This case concerns thioredoxin from bacteria and a 69-residue minibinder modelled against it.

Target sequence: MALEVTDASFASDIIESGKPAMVDFWAVWCGPCRMVGPVVEELATEYQGKAVIGKVDVDTNQEVAAKYGIRNIPTILFFKDGEVVDKVVGVVPKEQLVEKLNAIL
Starting binder sequence: GKEEIIARLREVLEQVRQSPNLSEKQRKFLEMAGEQILEEADEMTEEELEEEYEQYAEQARFLMGLKDD

This is the structural model for those sequences.
């Protein structure tokens, strides 16, 4: 399952993890986010041990959302060595996410 | 120029603040996002600001149920 990441845990879960990461920023009121969520959960299973696959609810984690300039949802950020190295805004095919994940392993 | 883009962004923000079609959480998110673009506008090029505006406005109008016309 995708890791639920919060304002309090973001640094340890993502930045300091020692692994590349993909983080899905979403909200309950976001219709398109419901299309992305299942894909993110599939990737969490497929990349277990290889990358951290996380999700952040922007309604309850406003500090992280603001820090990374999350102004549109869904937005997915890709992290390598504690830095954002790629970004996807909106709904995209699973294959695009796979390509971006494999590029940062 | 950037002043025209900023004026358009402020108009969309006013629509967001007054819209009867947004939930409290949707309004809060859209206000935060729009205000952040305004705060950072001086650090953006005109092209960056226009792109941020277009993405913001599209999302805001969609959630408000507004047509482009």
């Amino acid at each position: 399952m995708a890791l639920e990441v919060t304002d309090a845990s973001f640094a340890s879960d993502i930045i300091e993890s020692g692994k590349p990461a993909m983080v899905d920023f979403w909200a309950v009121w976001c219709g398109p986010c419901r299309m992305v969520g299942p894909v993110v959960e599939e990737l969490a299973t497929e990349y277990q041990g290889k990358a951290v696959i996380g999700k952040v609810d922007v309604d309850t984690n406003q500090e992280v959302a603001a820090k990374y300039g999350i102004r549109n949802i869904p937005t997915i950020l890709f992290f390598k060595d504690g830095e954002v190295v790629d970004k996807v805004v909106g709904v995209v095919p699973k294959e695009q996410l796979v390509e971006k994940l494999n590029a940062i392993l | 120029g950037k002043e025209e883009i900023i004026a358009r962004l402020r108009e969309v923000l006013e629509q967001v603040r007054q819209s009867p079609n947004l939930s409290e959480k949707q309004r809060k998110f859209l206000e935060m996002a729009g205000e952040q673009i305004l705060e950072e506008a001086d650090e953006m090029t005109e092209e960056e600001l226009e792109e941020e505006y277009e993405q913001y406005a599209e999302q805001a109008r969609f959630l408000m149920g507004l047509k482009d016309d």

The structures and the verdicts on binding alike are computed estimates of interface quality, and no experiment stands behind them.

## Mutant 1: E3A/Q26D/Q36N

Three changes were made to the starting design. Glu3, in the binder's first helix, had no steady contact with the target. Gln26 and Gln36 both sit in the second helix: Gln26 packed against the target's Trp29, while the side chain of Gln36 hydrogen-bonded to Arg71 and to the backbone of Ala66. The mutant is expected to be a far weaker binder, so the working design stayed as it was. The model could not place the altered residues reliably, leaving no new contacts to read. A negative charge beside Trp29 may have been unwelcome, but the three changes cannot be separated here.

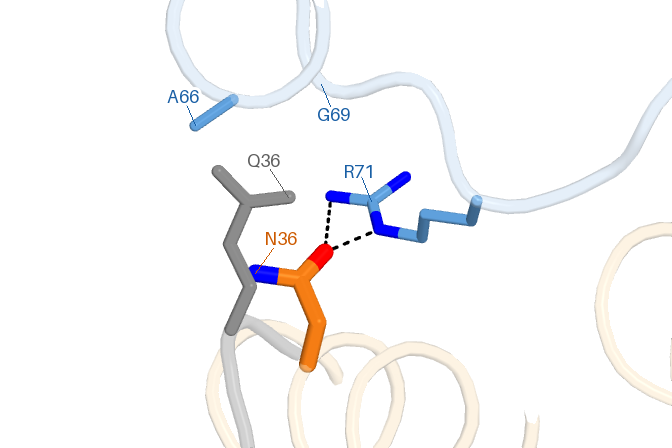
Close-up of Q36N with the target's Ala66, Gly69 and Arg71; the old side chain is gray, the new one orange and the target's residues blue. Throughout, dashed lines are the polar contacts of just the one model drawn; only those that persist from model to model count as bonds in the text.

## Mutant 2: A33V

Ala33, in the middle of the binder's second helix, rested against the target's Arg71. Valine in its place is expected to hurt binding, and the change was not kept. Val33 still met Arg71, but its neighbours shifted. Phe29 lost Asn72, Gln36 lost its hydrogen bond to the backbone of Ala66, and Gln59 lost the one to the backbone of Ile73. Met32 gained Gln62 and Glu52 gained Arg71, apparently without making up the difference. The likely reason is size: the bulkier side chain may have nudged its neighbours out of place.

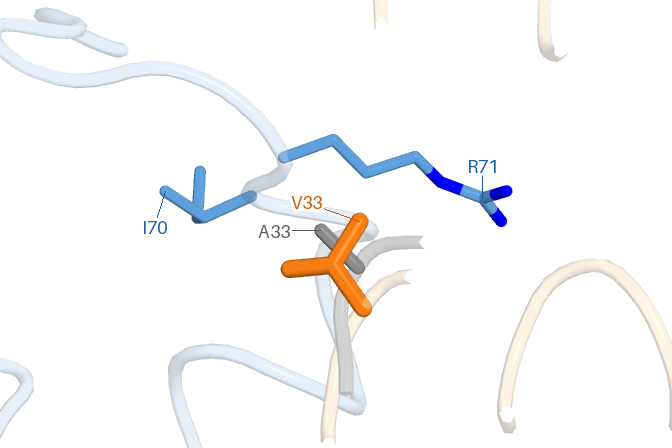
Close-up of A33V with the target's Ile70 and Arg71.

## Mutant 3: I37L

Ile37, also in the second helix, packed on the target's Arg71. With leucine there, the modelled interaction got stronger, and Leu37 entered the working design. The new residue touched Arg71 just as the old one had. Around it, Lys28 gained Gln62, Met32 gained Ala66 and Glu52 gained Arg71, while Phe29 lost Asn72 and Gln36 and Gln59 each lost a hydrogen bond to the target's backbone. Isoleucine and leucine are alike in size and polarity, and this mixed exchange does not clearly explain the gain.

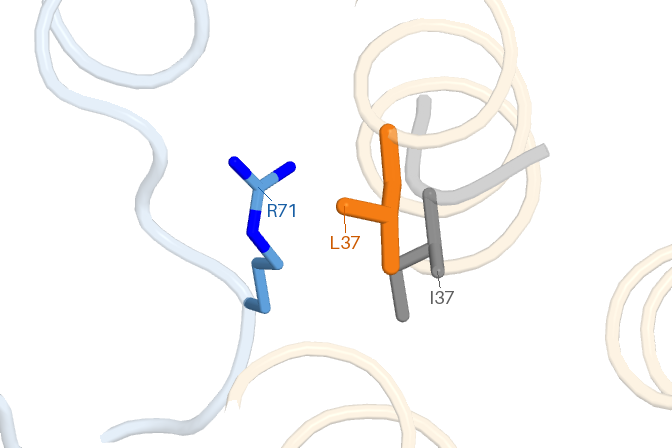
Close-up of I37L with the target's Arg71.

## Mutant 4: A33M

Position 33 was changed again, this time to methionine, with Ala33 still resting on the target's Arg71. The mutant is expected to be a weaker binder than the working design, which kept its alanine. Met33 did reach more of the target, packing on Ala65, Ala66 and Ile70, and its backbone hydrogen-bonded to Arg71. Yet Phe29 lost Ile70 and Ile73, and Lys28 lost Gln62. As with valine, the added bulk probably came at the expense of its neighbours.

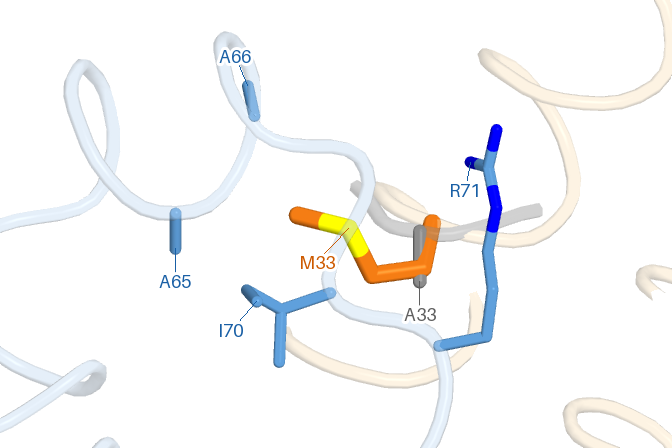
Close-up of A33M with the target's Ala65, Ala66, Ile70 and Arg71.

## Mutant 5: Q36N

Here Q36N, part of the first mutant, was made alone. In the working design Gln36 made only light contact with the target's Ala66 and Arg71. The change is expected to help, and Asn36 was carried forward. Its contacts remained light, now extending to Gly69, while Glu52 and Tyr56 in the third helix no longer packed on Arg71. Nothing in these contacts accounts for the improvement. The result does suggest that Q36N need not have caused the first mutant's failure, although that one was built on a design with Ile37.

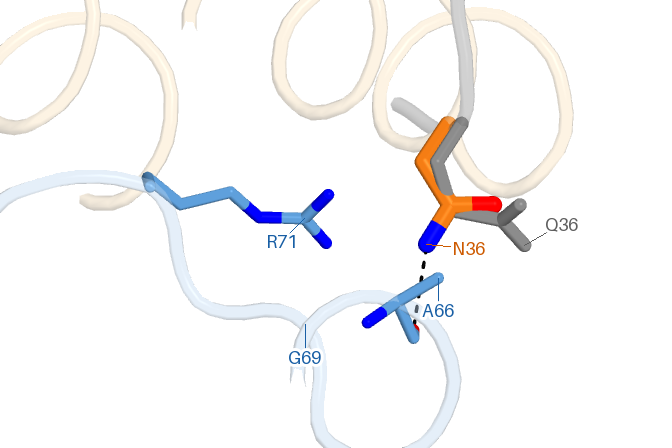
Close-up of Q36N with the target's Ala66, Gly69 and Arg71.

## Mutant 6: Q55G

Gln55, in the binder's third helix, packed on the target's Val89, and its backbone hydrogen-bonded to Asn72. Replacing it with glycine is expected to weaken binding, and Gln55 was retained. Gly55 only grazed Asn72, and Phe29 lost Ile70. Glycine has no side chain to cover Val89, which probably accounts for at least part of the loss.

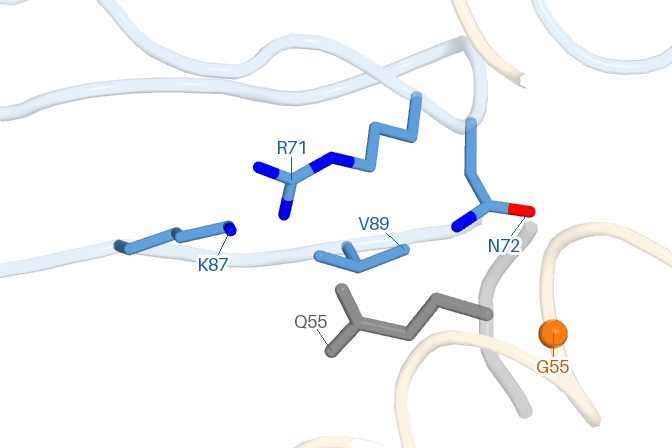
Close-up of Q55G with the target's Arg71, Asn72, Lys87 and Val89.

## Mutant 7: K28E/F29Y/E40D

All three changes fell in the second helix. Lys28 packed on the target's Gln62; Phe29 lay against Trp29, Val58, Ile70, Arg71 and Ile73; Glu40 formed a salt bridge with Arg71. Together the changes are expected to hurt badly, and none was kept. Asp40 held its salt bridge, while Glu28 made only slight contact with Gln62. Tyr29 still packed on Trp29, Val58 and Arg71 and gained side-chain hydrogen bonds to the backbone of Ile70 and Asn72, but its packing on Ile70 and Ile73 was gone. A polar hydroxyl may suit this largely hydrophobic patch poorly, though the mutant does not show which change did the harm.

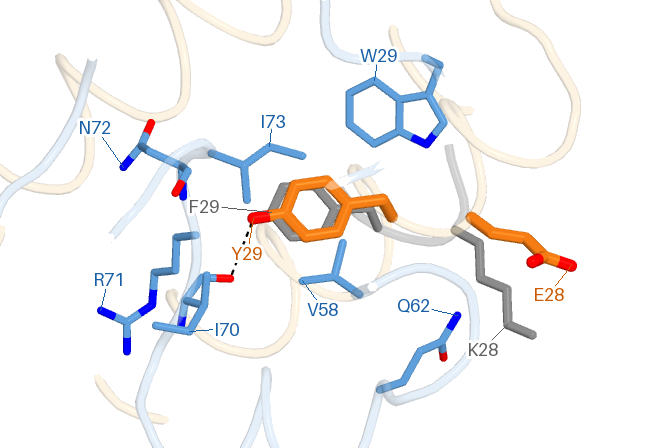
Close-up of K28E and F29Y with the target's Trp29, Val58, Gln62, Ile70, Arg71, Asn72 and Ile73.

## Mutant 8: M32F

Met32, in the second helix, packed on the target's Ala65 and Ala66. Phenylalanine made the modelled interaction weaker, so the methionine stayed. Phe32 covered the same two alanines, and Lys25 gained Trp29, but Phe29 lost Ile70 and Gln59 lost its hydrogen bond to Asn72. The larger aromatic ring may have been harder to accommodate; the contacts alone do not settle it.

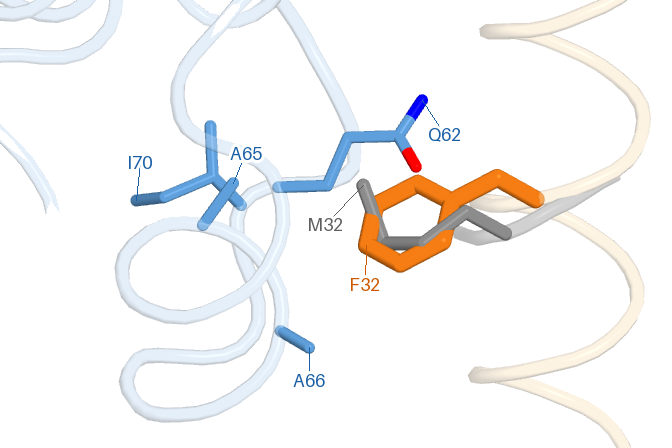
Close-up of M32F with the target's Gln62, Ala65, Ala66 and Ile70.

## Mutant 9: F29I/M32I/E40D

Three second-helix residues changed together. Phe29 packed on the target's Trp29, Val58, Ile70, Arg71 and Ile73, Met32 on Ala65 and Ala66, and Glu40 paired with Arg71. This mutant is expected to bind far more weakly, and the working design was left alone. The model settled on no dependable arrangement, so there are no new contacts to compare. Isoleucine lacks phenylalanine's aromatic ring, a plausible weakness at position 29, but the blame cannot be assigned from this mutant.

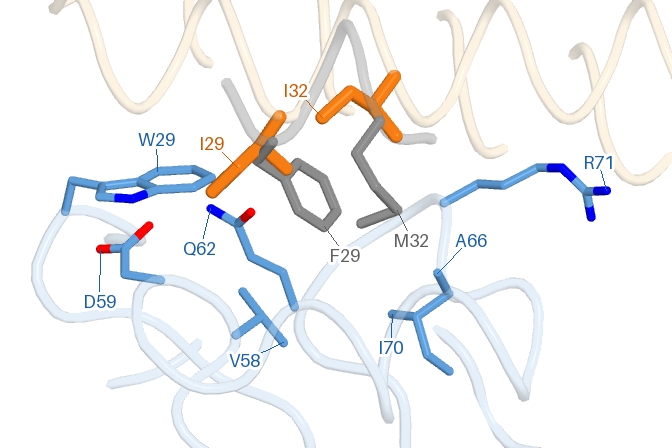
Close-up of F29I and M32I with the target's Trp29, Val58, Asp59, Gln62, Ala66, Ile70 and Arg71.

## Mutant 10: F29L

This time position 29 changed alone, with Phe29 making the same broad contacts: the target's Trp29, Val58, Ile70, Arg71 and Ile73. Leucine is expected to hurt severely, and Phe29 was kept. Once more the model offered no reliable placement. Leucine is hydrophobic too, so greasiness alone appears insufficient; the size and aromatic character of phenylalanine probably matter.

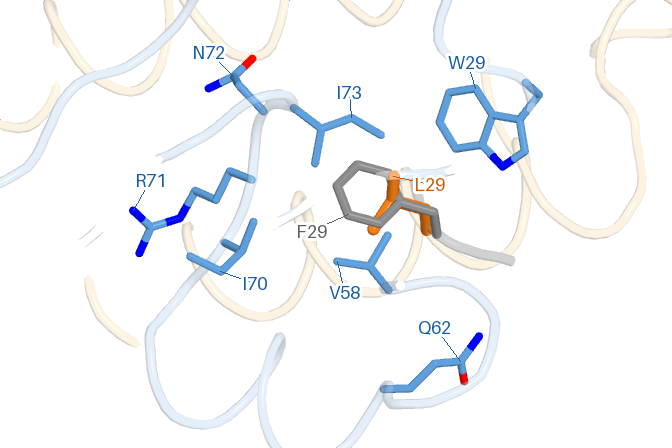
Close-up of F29L with the target's Trp29, Val58, Gln62, Ile70, Arg71, Asn72 and Ile73.

## Mutant 11: E40P

Glu40, towards the end of the second helix, formed a salt bridge with the target's Arg71. With proline there, the mutant is expected to be a weaker binder, and the change was dropped. Pro40 had no steady contact with the target, although the backbone of Ala33 gained a hydrogen bond to Arg71. Losing the negative charge that paired with Arg71 is the likely reason.

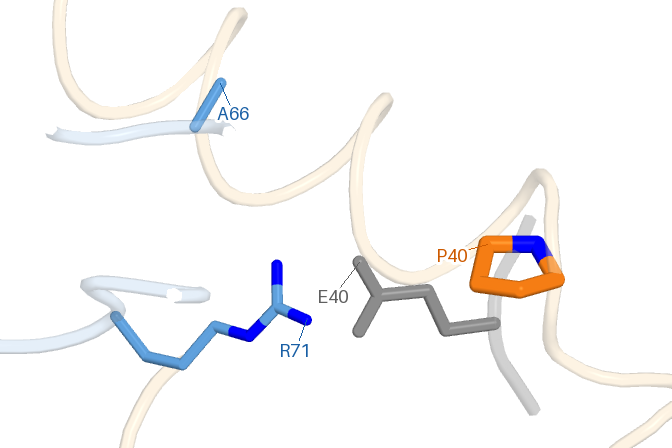
Close-up of E40P with the target's Ala66 and Arg71.

## Mutant 12: E52Q/Q55E/Y56W

These changes lay close together in the third helix. Glu52 formed salt bridges with the target's Arg71 and Lys87. Gln55 packed on Val89 and made a backbone hydrogen bond to Asn72, and Tyr56 lightly touched Arg71. The modelled interaction got stronger, and all three changes joined the working design. Gln52 hydrogen-bonded to Arg71, while Glu55 kept its earlier contacts and added a salt bridge with Lys87. Trp56 packed on Arg71. Elsewhere Lys25 gained Trp29, the backbone of Ala33 gained a hydrogen bond to Arg71, and Gln59 lost its hydrogen bond to Asn72. Glu55's charge suits Lys87, but the benefit belongs to the set, since no change was tested alone.

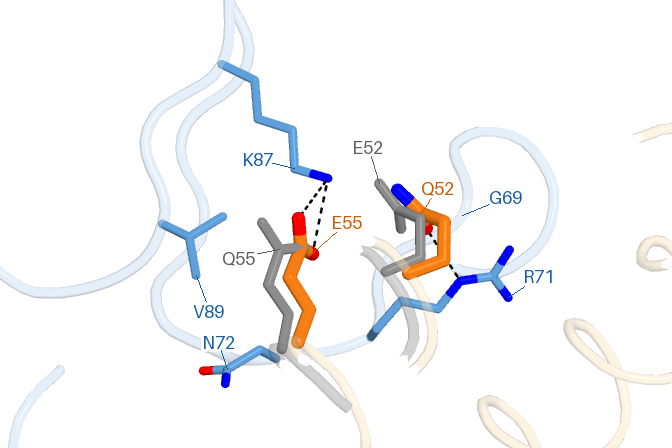
Close-up of E52Q and Q55E with the target's Gly69, Arg71, Asn72, Lys87 and Val89.

## Mutant 13: F29N/L37M/E58W

In the working design Phe29 now packed on the target's Trp29, Val58, Ile70, Arg71, Asn72 and Ile73. Leu37 packed on Arg71, and Glu58, in the third helix, brushed Asn72. The combined changes are expected to be strongly damaging, and the design was not altered. No trustworthy pose emerged. Small, polar asparagine is a poor match for a hydrophobic patch, which may have contributed, but the other two changes cannot be cleared.

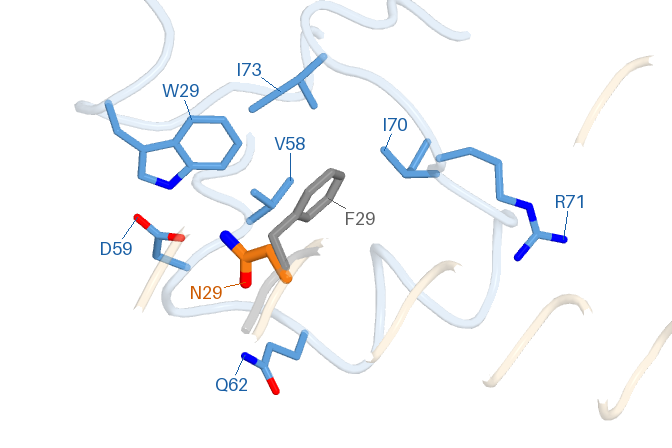
Close-up of F29N, the variant laid onto the earlier design's pose, with the target's Trp29, Val58, Asp59, Gln62, Ile70, Arg71 and Ile73.

## Mutant 14: L37W

Leu37 packed on the target's Arg71. Tryptophan in its place is expected to make a far weaker binder, so leucine remained. Trp37 still packed on Arg71, and the contacts do not reveal what went wrong. Tryptophan's much greater size is a possible cause.

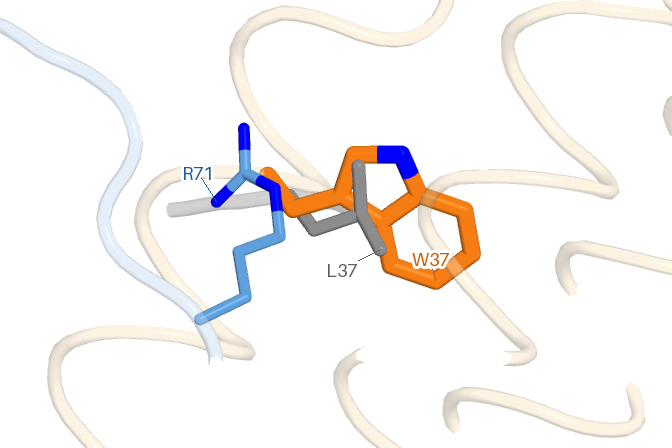
Close-up of L37W with the target's Arg71.

## Mutant 15: F29L/A33F/Q52E

Phe29 covered the same broad patch of the target, from Trp29 and Val58 to Ile70 through Ile73. Ala33 met Arg71 through a backbone hydrogen bond, and Gln52 through a hydrogen bond from its side chain. The modelled interaction became much weaker, and nothing was carried forward. The altered residues had no dependable placement. F29L had been severely harmful alone in an earlier working design and may explain much of this; what A33F and Q52E added is unknown.

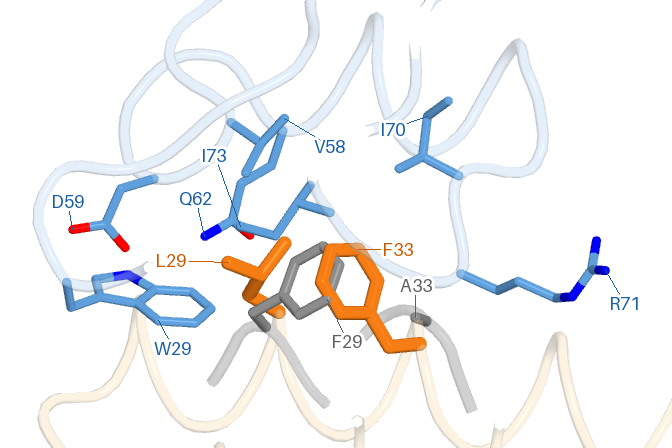
Close-up of F29L and A33F with the target's Trp29, Val58, Asp59, Gln62, Ile70, Arg71 and Ile73.

## Mutant 16: K25R

Lys25, near the start of the second helix, packed on the target's Trp29 and Asp59. Arginine is expected to make essentially no difference, and lysine was kept. Arg25 touched the same two residues. Both side chains are long and positively charged, which fits the even result.

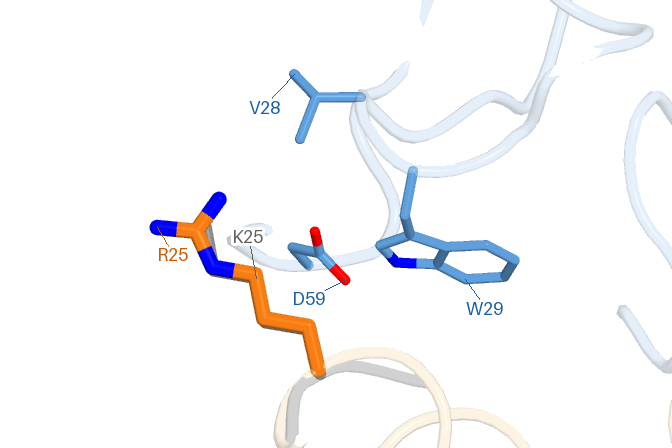
Close-up of K25R with the target's Val28, Trp29 and Asp59.

## Mutant 17: K28N

Lys28 packed on the target's Gln62. Changing it to asparagine left the predicted binding about level, and the working design kept its lysine. Asn28 made only glancing contact with Gln62, as its shorter side chain might suggest. That contact seems to carry little weight.

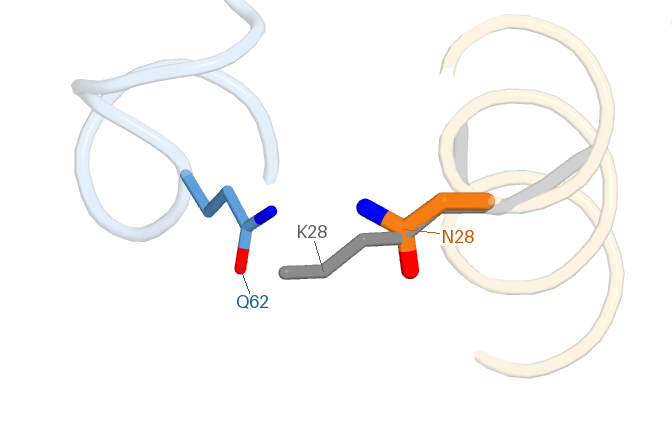
Close-up of K28N with the target's Gln62.

## Mutant 18: F29W/Q59S/L63M

Phe29 again spanned the target's Trp29, Val58 and Ile70 through Ile73. In the third helix, Gln59 packed on Asn72 and its side chain hydrogen-bonded to the backbone of Ile73, while Leu63 packed on Trp29. The mutant is expected to be a much weaker binder, and the working design stood. The model gave no pose worth interpreting. Tryptophan keeps the aromaticity but is larger than phenylalanine, so fit may be at issue, though the other two changes could equally have mattered.

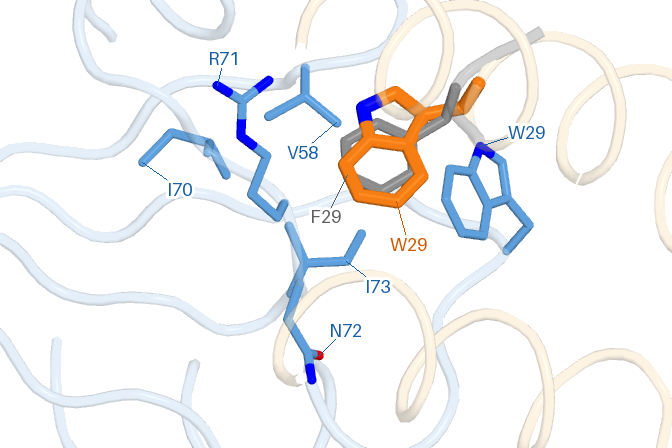
Close-up of F29W with the target's Trp29, Val58, Ile70, Arg71, Asn72 and Ile73.

## The final design

The best design overall was the twelfth mutant, which combines Q36N, I37L, E52Q, Q55E and Y56W. It is expected to be a far stronger binder than the starting design.

Final binder sequence: GKEEIIARLREVLEQVRQSPNLSEKQRKFLEMAGENLLEEADEMTEEELEEQYEEWAEQARFLMGLKDD

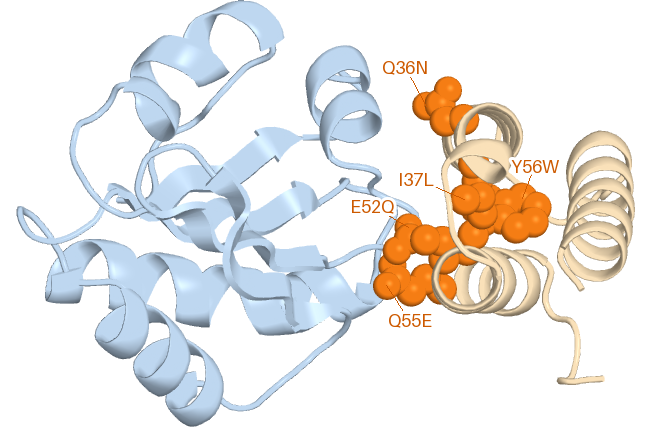
The whole final complex, with the target pale blue, the binder pale orange and the side chains that differ from the start shown as orange spheres.

## What this target wants from a binder

The predictions favor a phenylalanine at binder position 29, set against the target's Trp29, Val58 and the stretch from Ile70 to Ile73. Leucine alone was severely harmful there; tyrosine, isoleucine, asparagine and tryptophan appeared only in failed combinations, so their own effects are less certain.

Around that anchor, size matters. Position 33 favors small alanine over valine or methionine, and position 32 favors methionine over phenylalanine. Position 37 favors leucine, slightly different in shape from isoleucine, and tolerates tryptophan badly. Asparagine is preferred to glutamine at position 36, for reasons the contacts leave open.

The target's Arg71 and Lys87 call for polar or negatively charged partners. Glu40 is worth keeping opposite Arg71, and proline there should be avoided; aspartate kept the salt bridge in one mutant but was never tested alone. In the third helix, Gln52, Glu55 and Trp56 are favored as a set, while glycine at position 55 is best avoided.

Positions 25 and 28 are more forgiving: arginine and asparagine, respectively, changed little. Gln59 and Leu63 make contacts that look worth preserving, but they were altered only alongside Phe29, so their individual importance remains unproven.